# Fitting a nanobody to a monooxygenase's helices and strand

A charged side chain gives up favorable contacts with water when it is buried, so an interface has to offer something in return. This site on an antibiotic biosynthesis monooxygenase from Bacillales poses that problem across helices and a neighboring strand, where arginines and glutamates lie among small hydrophobic residues.

Target sequence: MESIVITAILKPKENMADQLLTELNKVLEASRAEAGCLNYVLHQSIEDDTFVLHETWKDKGALESHVASQHYQEYRANTADLVARREVFKLKTV

Starting nanobody: QVQLVESGGGLVQAGDSLRLSCAASGRTDDVLVSGWFRQALGKEREFVAVIIWSTGDAYYTDSVKGRFTISRDNAKNTVYLQMNSLKPEDTAVYYCAREQFVSSPSGRVEELEFYWGQGTQVTVSS

Here is the predicted structure of the unmutated complex.
Amino acid sequence: MESIVITAILKPKENMADQLLTELNKVLEASRAEAGCLNYVLHQSIEDDTFVLHETWKDKGALESHVASQHYQEYRANTADLVARREVFKLKTV
Amino acid sequence: QVQLVESGGGLVQAGDSLRLSCAASGRTDDVLVSGWFRQALGKEREFVAVIIWSTGDAYYTDSVKGRFTISRDNAKNTVYLQMNSLKPEDTAVYYCAREQFVSSPSGRVEELEFYWGQGTQVTVSS
Repeated sequence: MESIVITAILKPKENMADQLLTELNKVLEASRAEAGCLNYVLHQSIEDDTFVLHETWKDKGALESHVASQHYQEYRANTADLVARREVFKLKTV
Repeated sequence: QVQLVESGGGLVQAGDSLRLSCAASGRTDDVLVSGWFRQALGKEREFVAVIIWSTGDAYYTDSVKGRFTISRDNAKNTVYLQMNSLKPEDTAVYYCAREQFVSSPSGRVEELEFYWGQGTQVTVSS
């Protein structure tokens, strides 16, 4: 049962950074409350409006429960039109 | 890379049933979840149901619990929404969603991709 590390990089569309931040804050609060969430941290670039999420999930089941949660699903639906570029990486610790 | 095609929508009477289908094509391996959203005229798109692909465990928004059932067929890469006891409040465009890991073109990094269907109209008259 190995932890799963996620890094998500989200570049908002022009003029959408404040709206995207609002949605990210909602999902961040709910995600940190999940029993399987070991870490969930949001950063914004100092140089532009790019956002970065660092997440650690207890195991595959925890990640699956997170992705199946209502707060995650609503977050993806509400941000679909706010994001110009989304890169999400499933990582292991080396 | 993945295309989602919804079907099964239509016009029905209150109390009727409908079954929606969503077939995935393209690079369909390593799926995590699939689900359904809906959007009524003038309202925000809302979560309806989701299924964890590996386990079959399903989750629903409160307003559809006991009436809607999500299921999947692994062999067909298809997710279904059985909608029973339909109400006028269920009138909406229903959208299929799917989330899966997909290898980058280089093959060195897996990426988590979210895919969205075109929608199918469900109309429930009183």

Every structure and effect on binding described here came from computation, not experiment. Numbering is sequential along each chain rather than by an antibody scheme. Below, residues numbered 61 to 90 belong to the target, and all others to the binder.

At the start, the binder's CDR1, CDR2 and framework lay against the helices, while CDR3 also reached the strand. Each step was compared with the working design, the best one up to that point.

## V33L/E99L/F114E

V33L/E99L/F114E left the predicted stability of the complex about the same. In CDR3, L99 gave up a hydrogen bond to target Y72 and a salt bridge to R76, while E114 made its own bridge to R76, perhaps compensating. L33 in CDR1 kept V67 but lost A68. The changes were not kept.

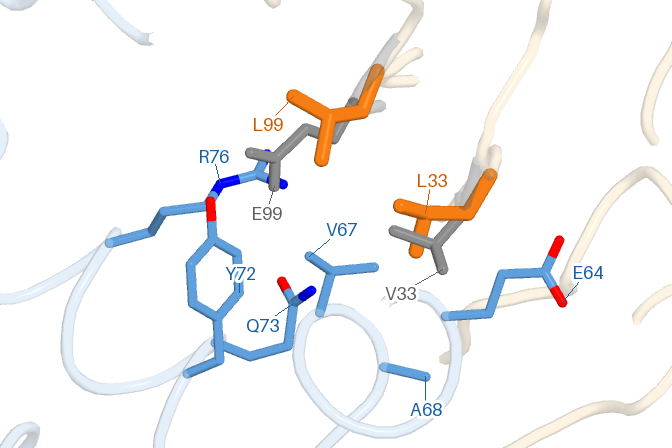
E99L and V33L near target V67, Y72 and R76, with old side chains gray, new ones orange and target residues blue. Each close-up shows one of several predicted models, with close polar atoms joined by dashes; the text goes by what most predictions agree on, which may be fewer bonds.

## E99D

E99D was predicted to stabilize the complex and became the working design. One methylene shorter, aspartate preserved the R76 salt bridge and traded Y72 for a hydrogen bond to Q73 and contact with V67. The shorter reach may place the charge more comfortably against this helix.

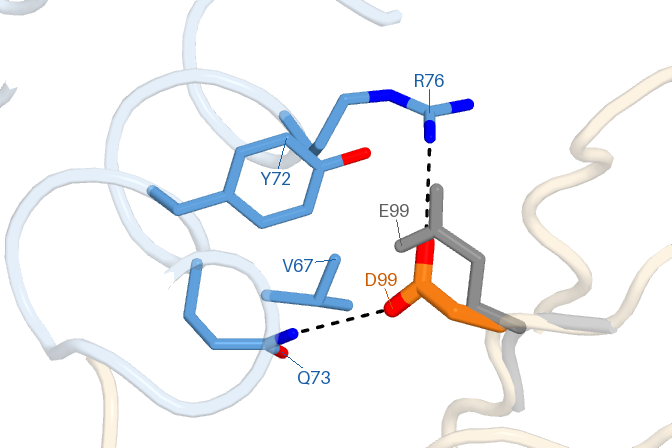
E99D with target V67, Y72, Q73 and R76.

## E110Q/E113Y/F114I

The CDR3 changes E110Q/E113Y/F114I were predicted to destabilize the complex. Q110 retained a backbone hydrogen bond with target K90, but the salt bridge became a neutral hydrogen bond. Y113 found no steady partner, and I114 touched R76 and R86. Several helix contacts also disappeared, so no single cause stood out.

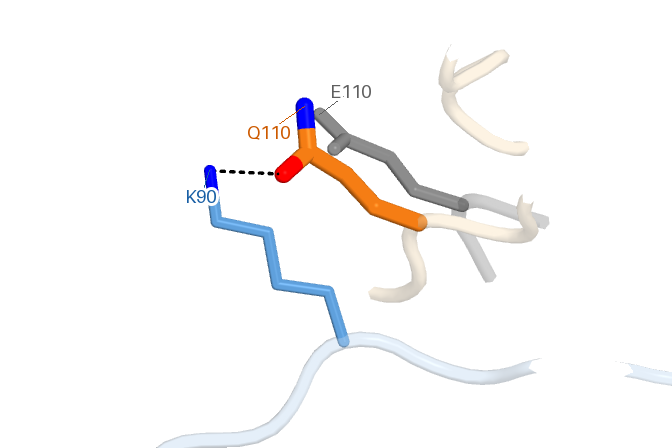
E110Q beside target K90.

## Y59L/F101Y/E110I

Predicted stability fell with Y59L/F101Y/E110I. L59 in CDR2 only grazed target A68, Y101 withdrew from L63 and K90, and I110 lost both bonds to K90. Binder L112 also lost its backbone pairing with V88, suggesting that CDR3 had loosened from the strand.

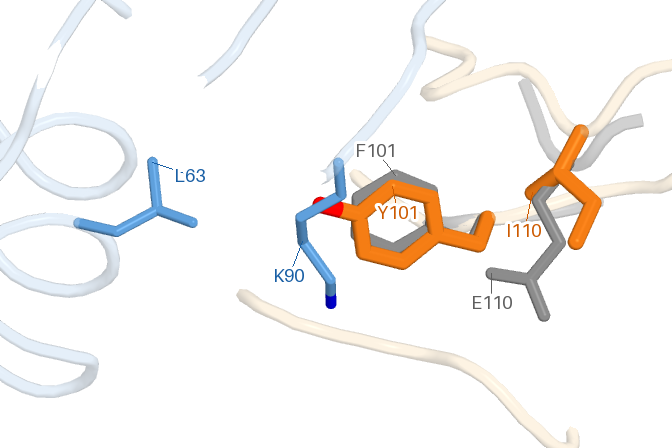
E110I and F101Y near target L63 and K90, with the old binder overlaid on the new pose.

## L112R

On its own, L112R was predicted to destabilize the complex sharply. Leucine had rested against target V88 and paired with its backbone. Arginine did neither and only brushed R76 and R86, plausibly because a positive charge is unwelcome beside two others.

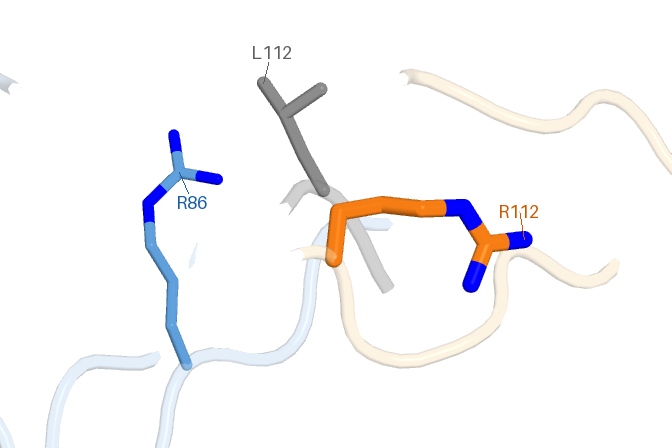
L112R near target R86, with the old binder overlaid on the new pose.

## V33Y

V33Y made little difference to predicted stability and was set aside. Tyrosine kept target V67, exchanged A68 for Y72 and hydrogen-bonded to R76, while binder D99 lost V67. There was apparently room for a ring here, but no net benefit.

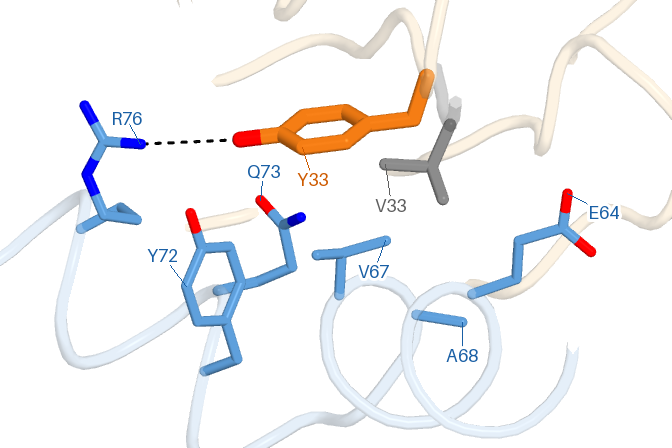
V33Y among target V67, A68, Y72 and R76.

## I52Y/F101Y/E110D

Together, I52Y/F101Y/E110D were predicted to destabilize the complex. Y52 in CDR2 hydrogen-bonded to the backbone of target E64 but left A68, and binder S54 lost its bond to E64. Y101 again lost L63, while D110 gave up K90 for backbone pairing with V88.

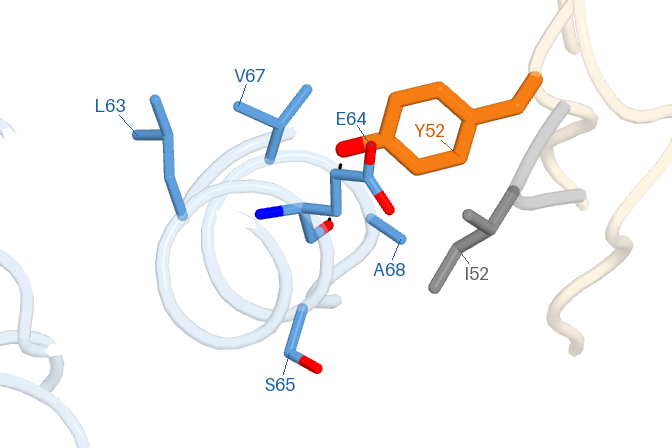
I52Y with target E64, V67 and A68.

## L32I/E110W/E113P

A large predicted destabilization followed L32I/E110W/E113P. I32 in CDR1 eased away from target V67, W110 lost the K90 bonds, and L112 no longer paired with V88. A bulky indole and a proline's constrained backbone may each have hindered the loop's fit along the strand.

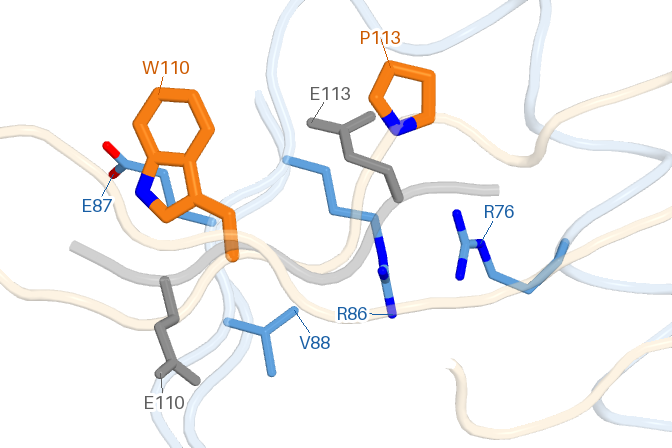
E110W and E113P near target R76 and R86 to V88, with the old binder overlaid on the new pose.

## V50I/I52R/S54V

The CDR2 changes V50I/I52R/S54V were predicted to destabilize the complex severely. The original residues had covered target A68 and E64, with S54 supplying a hydrogen bond that valine's side chain cannot make. No reliable pose emerged, so the new contacts could not be read.

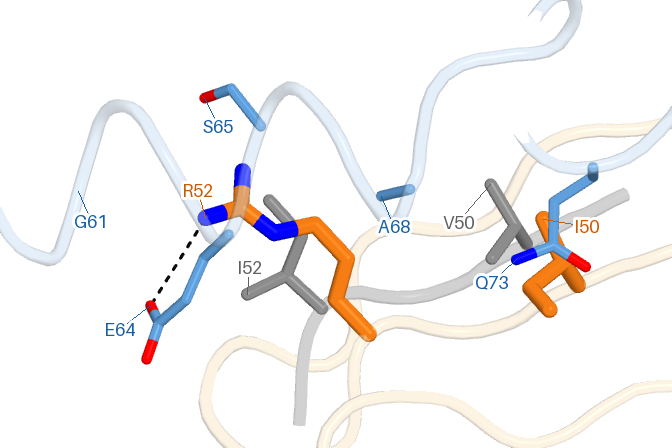
I52R and V50I with target E64, A68 and Q73.

## V50I

Taken alone, V50I was also predicted to destabilize the complex, though less severely. Isoleucine kept target A68 and added Q73, so lost contacts did not explain the result. Its extra carbon may have crowded the helix.

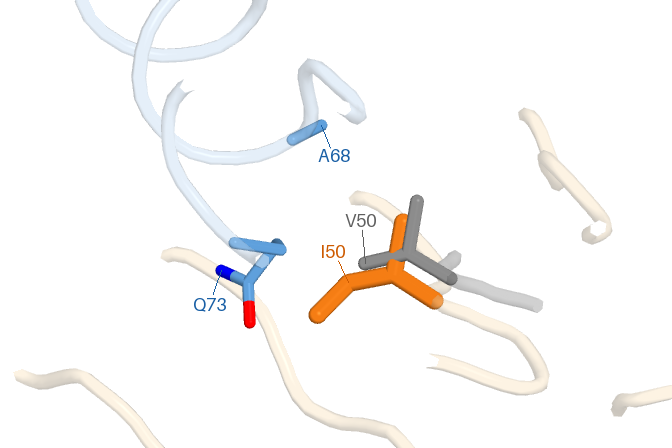
V50I beside target A68 and Q73.

## V33A/L112F/E113R

With V33A/L112F/E113R, predicted stability dropped steeply. F112 still touched target V88 but lost the backbone pairing, A33 had little helix contact, and R113 brought positive charge near R76. Binder F101 and E111 also lost L63 and F89, respectively, consistent with a disturbed CDR3.

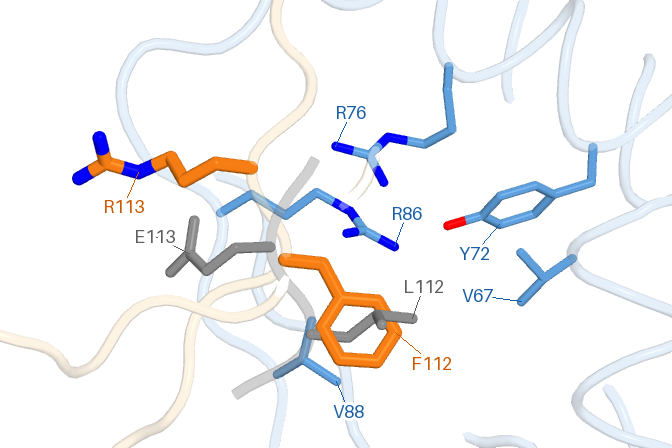
L112F and E113R with target R76, R86 and V88.

## E110Q/E111V/F114E

E110Q/E111V/F114E had essentially no predicted effect on stability and were not kept. Q110 again gave up the K90 salt bridge. V111 removed a negative charge near target E87 while keeping F89, and E114 bridged to both R76 and R86. Gains and losses may have cancelled.

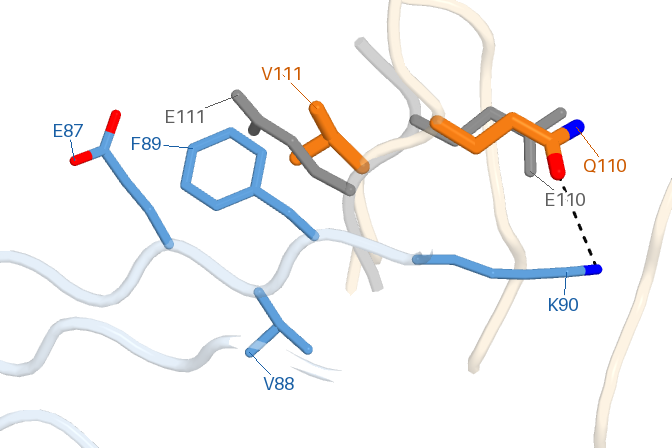
E110Q and E111V along target E87 to K90.

## F101L

The single change F101L was predicted to destabilize the complex greatly. Phenylalanine had lain against target L63 and K90, whereas leucine made no steady contact, and binder E110 lost both K90 bonds. The ring probably braced this part of CDR3 in a way that hydrophobicity alone could not.

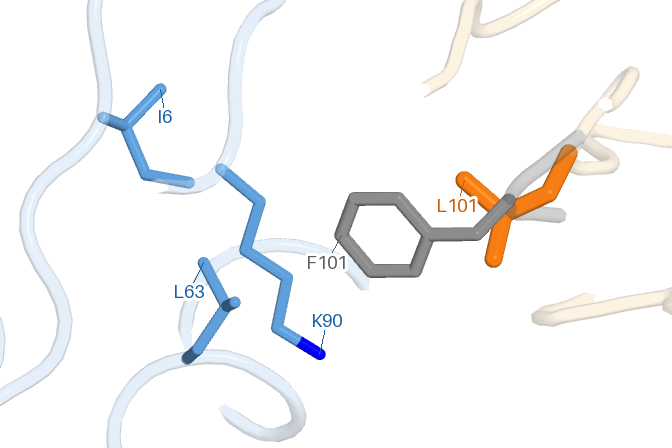
F101L near target L63 and K90.

## S103K/V109S/E110L

S103K/V109S/E110L were predicted to stabilize the complex and entered the working design. The pose shifted: S109 hydrogen-bonded to target E87 while keeping F89, and L110 left K90 to pair with the backbone of V88. Binder E111 reached R85, although CDR2 lost some helix contacts. Position 103 had no steady partner before or after. A better alignment along the strand may explain the gain, but no change was isolated.

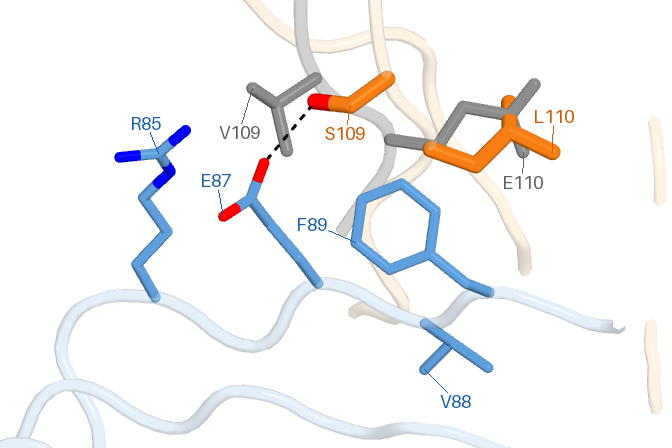
E110L and V109S along target R85 and E87 to F89, with the old binder overlaid on the new pose.

## V33A/T55S/Y59K

Predicted stability rose with V33A/T55S/Y59K, and all three were carried forward. Their own contacts explained little: A33 and S55 stayed marginal, and K59 touched target A68 as tyrosine had. Elsewhere, binder I52 gained V67 and A68, and framework R45 hydrogen-bonded to the backbone of A77. Less bulk may have let the nanobody settle closer.

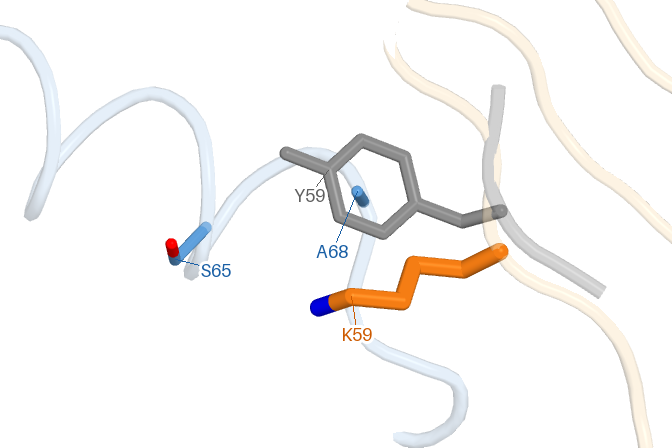
Y59K beside target S65 and A68.

## K59T/L110I/L112Y

For K59T/L110I/L112Y, the prediction was a strongly destabilized complex. T59 added a hydrogen bond to the backbone of target A68, and I110 kept its V88 pairing. Y112 retained V88 contact and backbone pairing with R86, but lost leucine's packing against both arginines and its backbone bond to R76. Binder F101 also left V88. The ring at 112 was a plausible, though unisolated, cause.

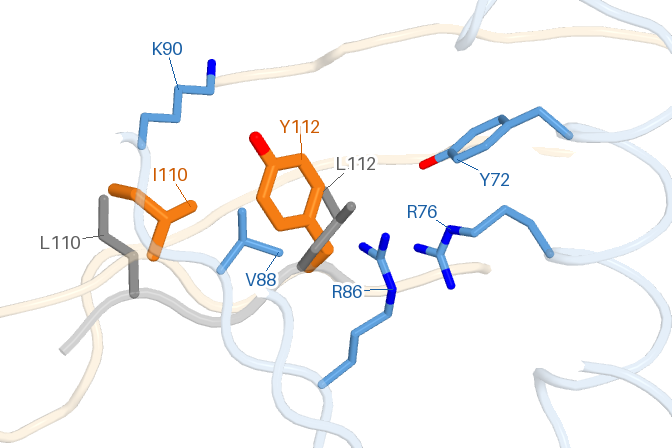
L112Y and L110I with target R76, R86 and V88.

## D99E/L110P/F114R

D99E/L110P/F114R were predicted to destabilize the complex. E99 regained target Y72, and P110 kept the V88 pairing while adding F89. R114 hydrogen-bonded to Q73 but lost phenylalanine's contacts with A77 and A80 and placed like charge beside R76. That repulsion and the return to glutamate at 99 could both have contributed.

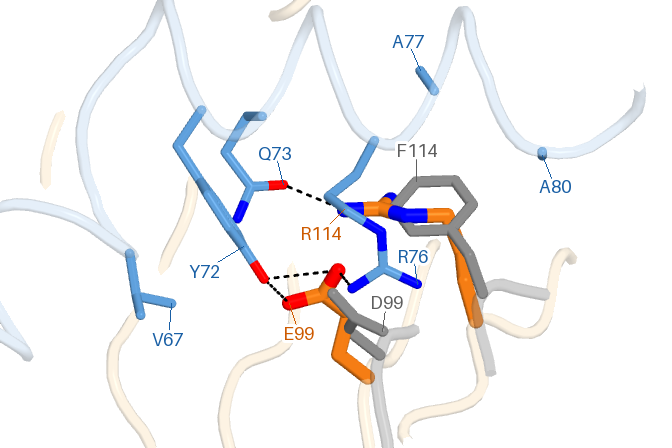
F114R and D99E with target Y72, Q73, R76, A77 and A80.

## What this target wants

The best design carried V33A/T55S/Y59K/E99D/S103K/V109S/E110L. It was predicted to form a far more stable complex than the start, with a confidently modelled interface.

Final sequence: QVQLVESGGGLVQAGDSLRLSCAASGRTDDVLASGWFRQALGKEREFVAVIIWSSGDAKYTDSVKGRFTISRDNAKNTVYLQMNSLKPEDTAVYYCARDQFVKSPSGRSLELEFYWGQGTQVTVSS

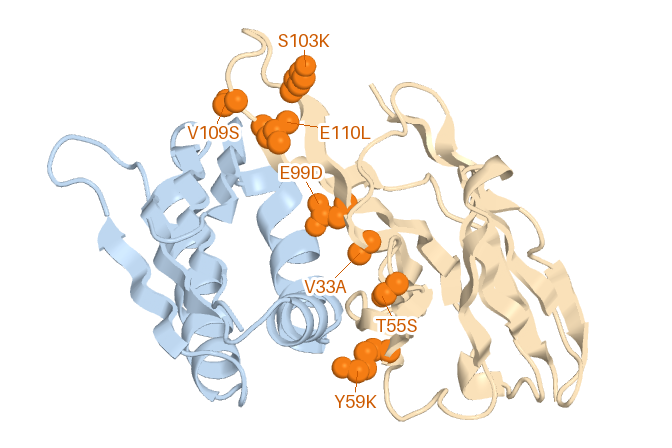
The final complex, with the target pale blue, the binder pale orange and side chains that differ from the start as orange spheres.

Along the strand, the predictions favor backbone pairing from binder L110 to target V88 and from L112 to R86. S109 adds a hydroxyl for E87, and E111 a negative charge for R85. Keep leucine at 112 and phenylalanine at 101, both against V88: every variant replacing either fared worse, though only L112R and F101L were tested alone.

On the helices, the predictions favor a short acid at binder 99 facing target R76, and compact hydrophobics at 50 and 52 over A68. Binder L32 covers V67, while framework F37, F47 and W116 cover Q70, Q73 and A77. F114 spans R76, A77 and A80, although glutamate there was tolerated in combinations. Position 33 appears permissive.

Avoid positive charge near the target's arginines, rings at binder 112 and extra bulk at 50. In these models, an added contact or hydrogen bond was not enough by itself to improve a design.